Nanobody substitutions against an archaeal winged helix-turn-helix transcriptional regulator

The target was a winged helix-turn-helix transcriptional regulator from Archaea, or possibly one domain of it: MIIKKVKIFKALSDETRLKILSYLLEHDYCACDFASLTAKDQTTISKHLKVLVEAGLLKYEKHGRNIIYSISDSATTQLLQTFGIGDIKICHENAPSCCACKVDNGKINEKC

The starting nanobody, numbered sequentially like the target, was: EVQLVESGGGLVQAGGSLRLSCVASGIIISRYSMAWYRQPPGNERDWVATIVRGHLYYADSVKGRFTVSRDNAKNTLYLQMNSLEPEDTATYYCWDHRNDIWGQGTLVTVSS

In silico complex, binder last:
């Protein structure tokens, strides 16, 4: 349906949302993780996650006060990988797997 | 093919302890949000505990008594249940959030 496809393209047209999707292709995350992973405040993160859920790209589950996010299904995973989103190297100072990113104690990862 | 197999259920007296295991195949559990749910006889499934990344979350009813953990080398999720009460009687299920896969369940009966 064309309306759903438009929502998907609009959801993908944002640098922060592409970063969020790249992280979620590798692991599931609590919403609390994304502020540090993207260097954005939690209010901004919540808005981005809502856009991704409304586009059908993410699903979530409430466990107590915490919201756990994952990619919606395997078809969505394949779609995102076909667009090369899984190949995006996300580097910022709070991402532990990135060569330019700080690790848990604030030190830059030397593998850069 | 993704498969989750629970074990370790049984009959235990109130105040006792029990350790449940969930062996996973076809997925790497360290990448996903894994959870324990329970279904008391004649009731709906209730959320018990979640492990996602390094975060541990618990339902209020089990906080301080139950501990969720995983052994990545064995691809196994655990639920350590201490200070068991008759109200903990249920079939316990492990759940893979990403793939929406449930185990077959293991019955825990707590006698007074």
């Amino acid at each position: 349906m064309i309306i759903k496809k438009v929502k998907i393209f609009k959801a993908l047209s944002d640098e922060t949302r592409l970063k969020i999707l790249s992280y979620l292709l590798e692991h599931d995350y609590c919403a609390c993780d994304f502020a540090s992973l993207t260097a954005k405040d939690q209010t901004t993160i919540s808005k981005h996650l809502k856009v991704l859920v409304e586009a059908g790209l993410l699903k979530y589950e409430k466990h107590g006060r915490n919201i756990i996010y994952s990619i919606s299904d395997s078809a969505t995973t394949q779609l995102l990988q076909t667009f090369g989103i899984g190949d995006i190297k996300i580097c910022h100072e709070n991402a532990p797997s990135c060569c330019a990113c700080k690790v848990d104690n604030g030190k830059i990862n030397e593998k850069c | 093919e993704v498969q989750l197999v629970e074990s370790g259920g049984g009959l235990v007296q109130a105040g006792g302890s029990l350790r449940l295991s969930c062996v996973a195949s076809g997925i790497i559990i360290s990448r996903y949000s894994m959870a324990w749910y329970r279904q008391p006889p004649g009731n709906e499934r209730d959320w018990v505990a979640t492990i996602v990344r390094g975060h541990l979350y618990y339902a209020d009813s089990v906080k301080g008594r139950f501990t969720v953990s995983r052994d990545n080398a064995k691809n196994t999720l655990y639920l350590q249940m201490n200070s068991l009460e008759p109200e903990d009687t249920a079939t316990y299920y492990c759940w893979d959030h990403r793939n929406d896969i449930w185990g077959q369940g293991t019955l825990v009966t707590v006698s007074s």

All structures and outcomes described here were computed, and none was measured.

The first mutant carried S33->Y in the binder's CDR1, and its modelled interface deteriorated sharply. Serine had rested against target D28 and hydrogen-bonded to it through the backbone. With tyrosine, no reliable binding arrangement emerged, suggesting that the ring was too large for this site.

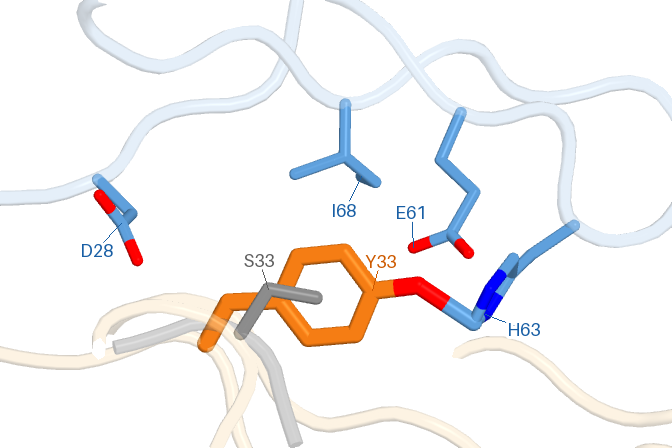
Binder S33->Y is shown with the old side chain in gray, the new one in orange, and target D28, E61, H63 and I68 in blue. In every panel, a dashed line is a polar contact in that particular model; some don't hold up in repeat predictions, and the text doesn't count them.

H97->L, in CDR3, was expected to help. Histidine had lain against target Y60, E61, I68 and Y69. Leucine kept the backbone hydrogen bond to target K59 and nestled against K59, I68 and S70. Its nonpolar branch probably suited I68 and the hydrocarbon stretch of K59 better. This mutant became the current lead.

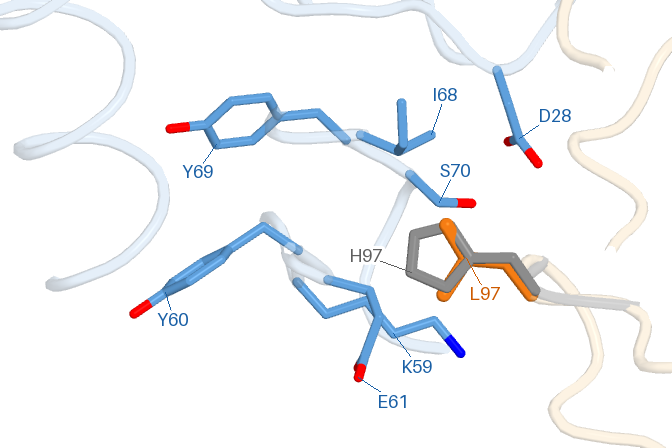
H97->L is shown with target K59, Y60, E61, I68, Y69 and S70.

With L97->W, the modelled interface deteriorated severely. Where leucine had fitted against target K59, I68 and S70, tryptophan left the complex without a dependable prediction. Hydrophobicity alone was apparently insufficient, and the rigid double ring may not have fitted.

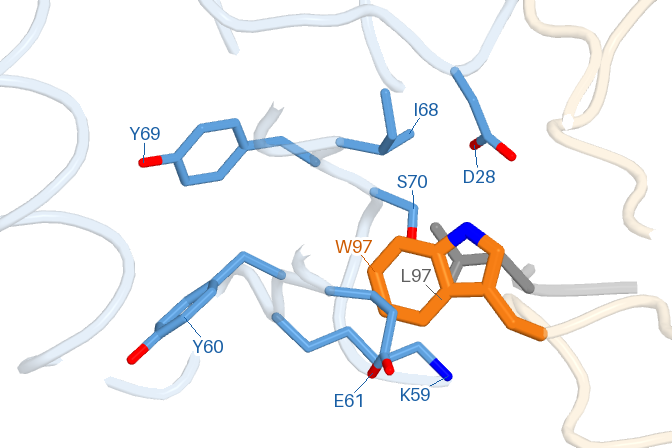
L97->W is shown near target K59, I68 and S70.

R53->S, in CDR2, left the modelled interface about as good as the current lead's and was not kept. Arginine had touched target H27 and Y29 and hydrogen-bonded to H27. Serine retained only the Y29 contact, so the interactions with H27 seemed dispensable.

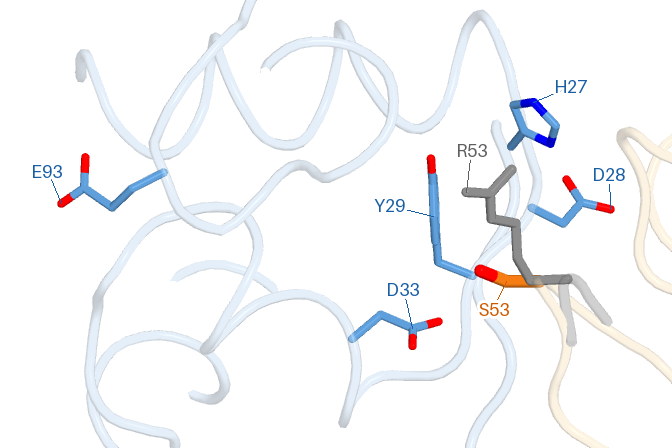
R53->S is shown with target H27, D28, Y29 and D33.

Also in CDR2, H55->K was expected to hurt. Histidine's hydrogen bond to target D33 became a salt bridge, while binder Y57 lost contact with target I68. The charge pair may have gained too little to offset that loss and the cost of restraining a flexible lysine.

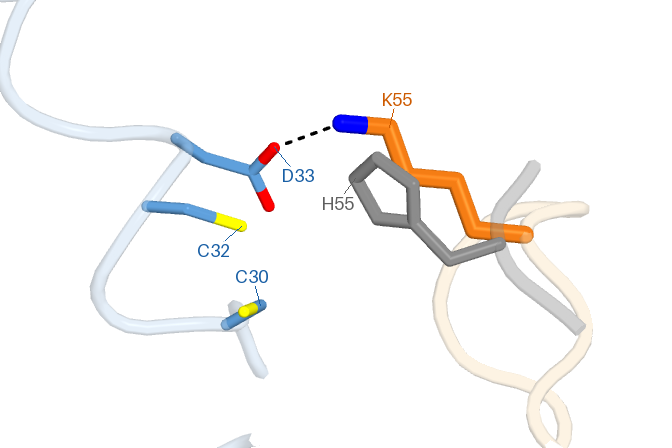
H55->K is shown beside target C30, C32 and D33.

The modelled interface deteriorated with Y57->E, another CDR2 substitution. Tyrosine had leaned on target N66 and I68. Glutamate still touched N66 and hydrogen-bonded to it, but no longer reached I68. Although binder H55 gained contacts with target C30 and D33, these apparently could not replace the ring's nonpolar packing.

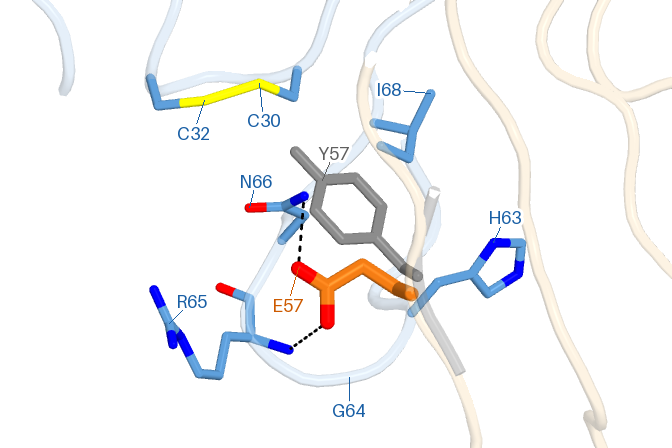
Y57->E is shown with target C30, N66 and I68.

Y57->F improved the modelled interface and became the current lead, with L97 retained. Phenylalanine preserved the contacts with target N66 and I68 and restored one with C30 that tyrosine had made in the starting design. Removing the hydroxyl plausibly let the ring settle better on this partly nonpolar patch.

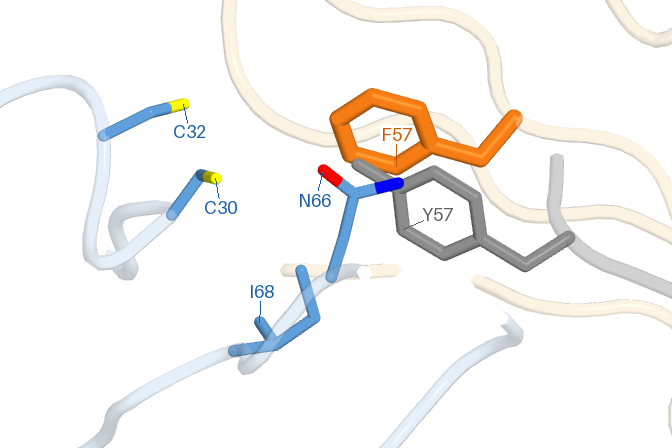
Y57->F is shown against target C30, C32, N66 and I68.

S33->V was expected to hurt considerably. Valine kept serine's interactions with target D28 and also reached I68, but binder V52 lost contact with both, and binder R53 lost its hydrogen bond to target H27. Gains at binder W47, H55 and L97 did not compensate. Even this modest increase in bulk seemed to crowd V52 aside.

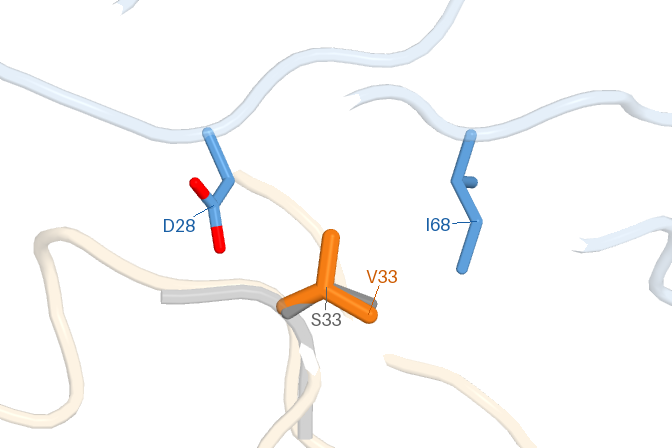
S33->V is shown next to target D28 and I68.

The modelled interface also deteriorated greatly with S33->N. Asparagine likewise held on to target D28 and added I68, while binder L97 gained contact with target K59. Binder R53 again lost its hydrogen bond, and binder D96 came near the similarly charged D28. Since aromatic, branched and polar replacements had all fared badly, size was the likeliest constraint.

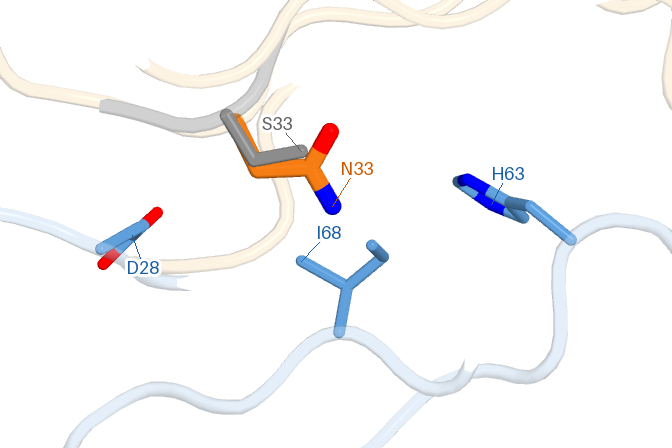
S33->N is shown with target D28, H63 and I68.

L97->D was expected to hurt badly. Leucine had packed against target I68 and S70 in the current lead, but aspartate yielded no trustworthy model of the complex. A carboxylate was probably costly to bury beside I68, and the acidic target residues D28 and E61 may have repelled it.

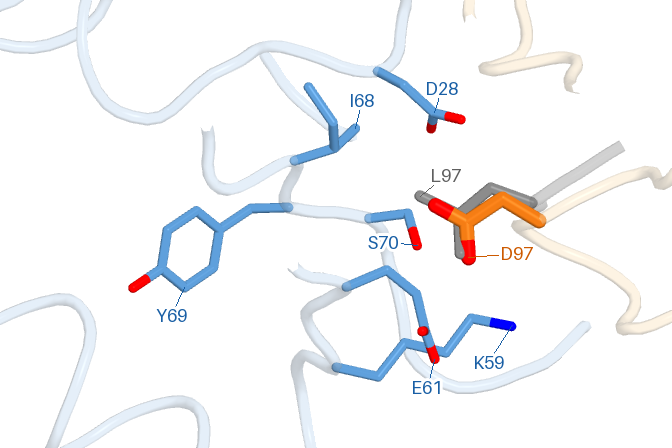
L97->D is shown among target D28, K59, E61, I68 and S70.

After V52->L in CDR2, the modelled interface deteriorated. Leucine kept valine's contacts with target D28, Y29 and I68 and added C30. Binder R53 traded its hydrogen bond to target H27 for a salt bridge with target D33, and binder H55 lost contact with target C32. The longer side chain may have disturbed a loop that already fitted well.

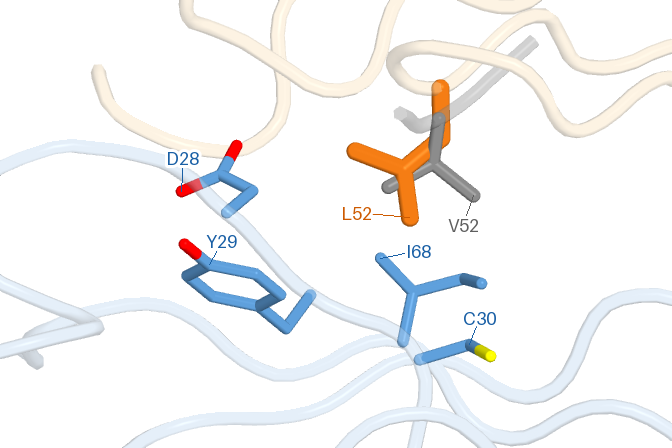
V52->L is shown with target D28, Y29, C30 and I68.

R31->P, in CDR1, was expected to hurt. Proline preserved both the packing against target H27 and the backbone-to-backbone hydrogen bond with target D28, though binder W95 lost contact with target H63. The local contacts did not explain the result, but proline's restricted backbone could have altered how the nanobody sat.

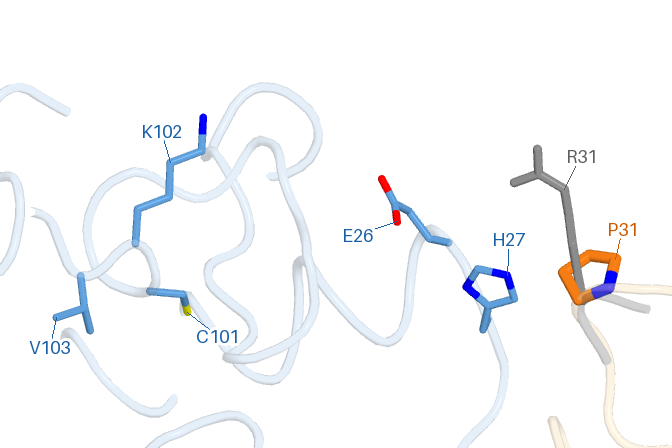
R31->P is shown near target E26 and H27.

R98->S, in CDR3, made the modelled interface deteriorate markedly. Arginine had formed a salt bridge with target D28, hydrogen-bonded to target S70 and the backbone of L24, and touched I71. Serine managed only a hydrogen bond to D28 and the existing backbone bond to target K59. Among other shifts, binder D96 approached D28. Both arginine's reach and its positive charge appeared to matter.

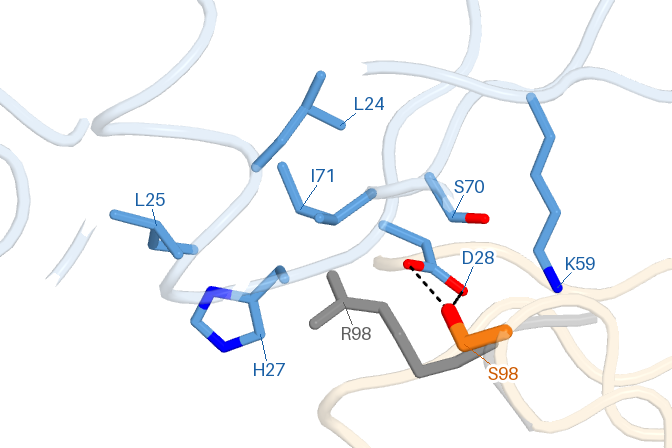
R98->S is shown with target L24, D28, K59, S70 and I71.

F57->S was expected to hurt substantially. The ring's packing against target C30, N66 and I68 gave way to a hydrogen bond with N66, and binder H55 shifted from target C32 to C30. As with glutamate, a polar bond seemed a poor exchange for covering this patch.

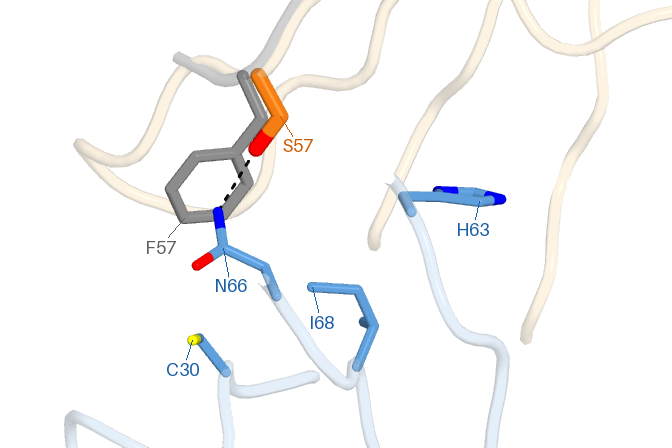
F57->S is shown beside target C30, N66 and I68.

R53->K was expected to make little difference, and the current lead stood. Lysine still lay against target H27 and Y29 but lacked the hydrogen bond to H27, while binder H55 lost contact with target C32. Neither loss appeared important on its own.

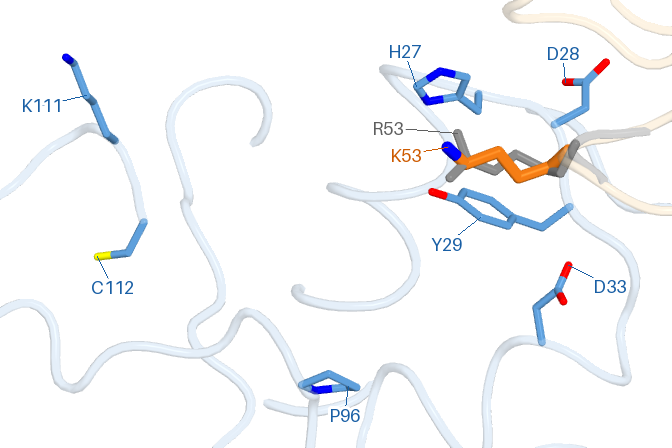
R53->K is shown with target H27, D28, Y29 and D33.

The modelled interface held roughly steady with R53->N, which was not carried forward either. Asparagine gave up target H27, stayed against Y29 and hydrogen-bonded to D33. All four residues tried here touched Y29, and neither length nor positive charge seemed necessary.

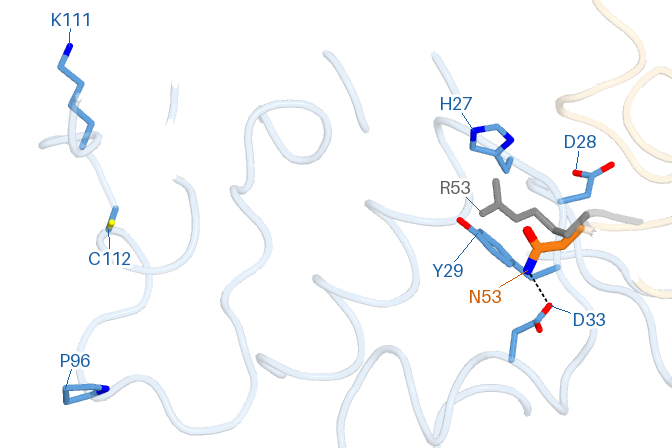
R53->N is shown near target H27, D28, Y29 and D33.

Y32->H, in CDR1, was expected to help and became the current lead. Tyrosine had rested on target D28, whereas histidine only grazed it. Binder D96 moved close to the like-charged D28, and binder R98 lost contact with target I71. These changes did not account for the improvement.

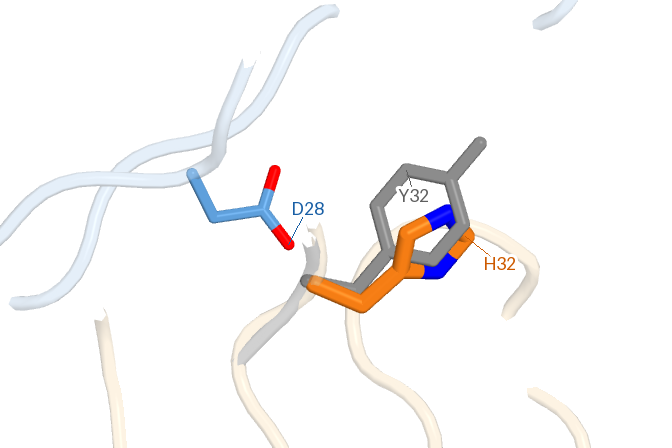
Y32->H is shown beside target D28.

The best design overall combined Y32->H/Y57->F/H97->L, and its confidently modelled interface improved greatly on the starting one. Its sequence was: EVQLVESGGGLVQAGGSLRLSCVASGIIISRHSMAWYRQPPGNERDWVATIVRGHLFYADSVKGRFTVSRDNAKNTLYLQMNSLEPEDTATYYCWDLRNDIWGQGTLVTVSS

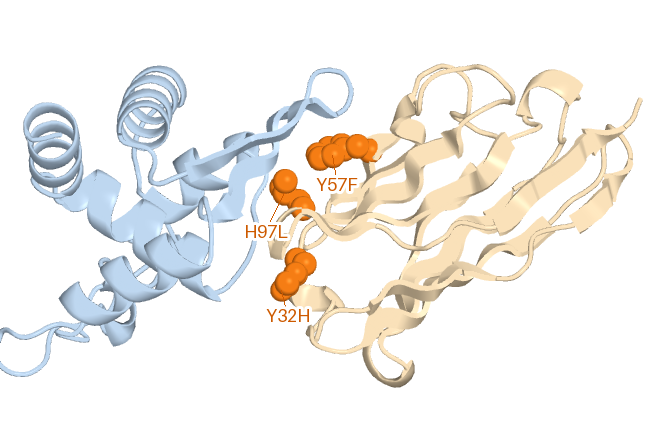
The final complex is shown with the target in pale blue, the binder in pale orange, and side chains that differ from the start as orange spheres.

The predictions favored a binder built around target D28 and I68. D28 called for the long, positive R98 and for backbone hydrogen bonds from binder R31 and a small S33. Around I68, they favored nonpolar side chains of the appropriate size: a compact V52, an aromatic F57 without a hydroxyl, and a medium-sized L97. Histidine was preferred to tyrosine at binder position 32 and to lysine at 55, while 53 tolerated every polar residue tried. Binder Y37, W47, T50 and W95 surrounded target H63 in the final model, but were never varied.

The changes to avoid, by these predictions, were extra bulk at binder positions 33 and 52, proline at 31, serine or glutamate at 57, tryptophan or aspartate at 97, and shortening R98 to serine. Against this target, a close fit generally appeared to be worth more than an added polar bond.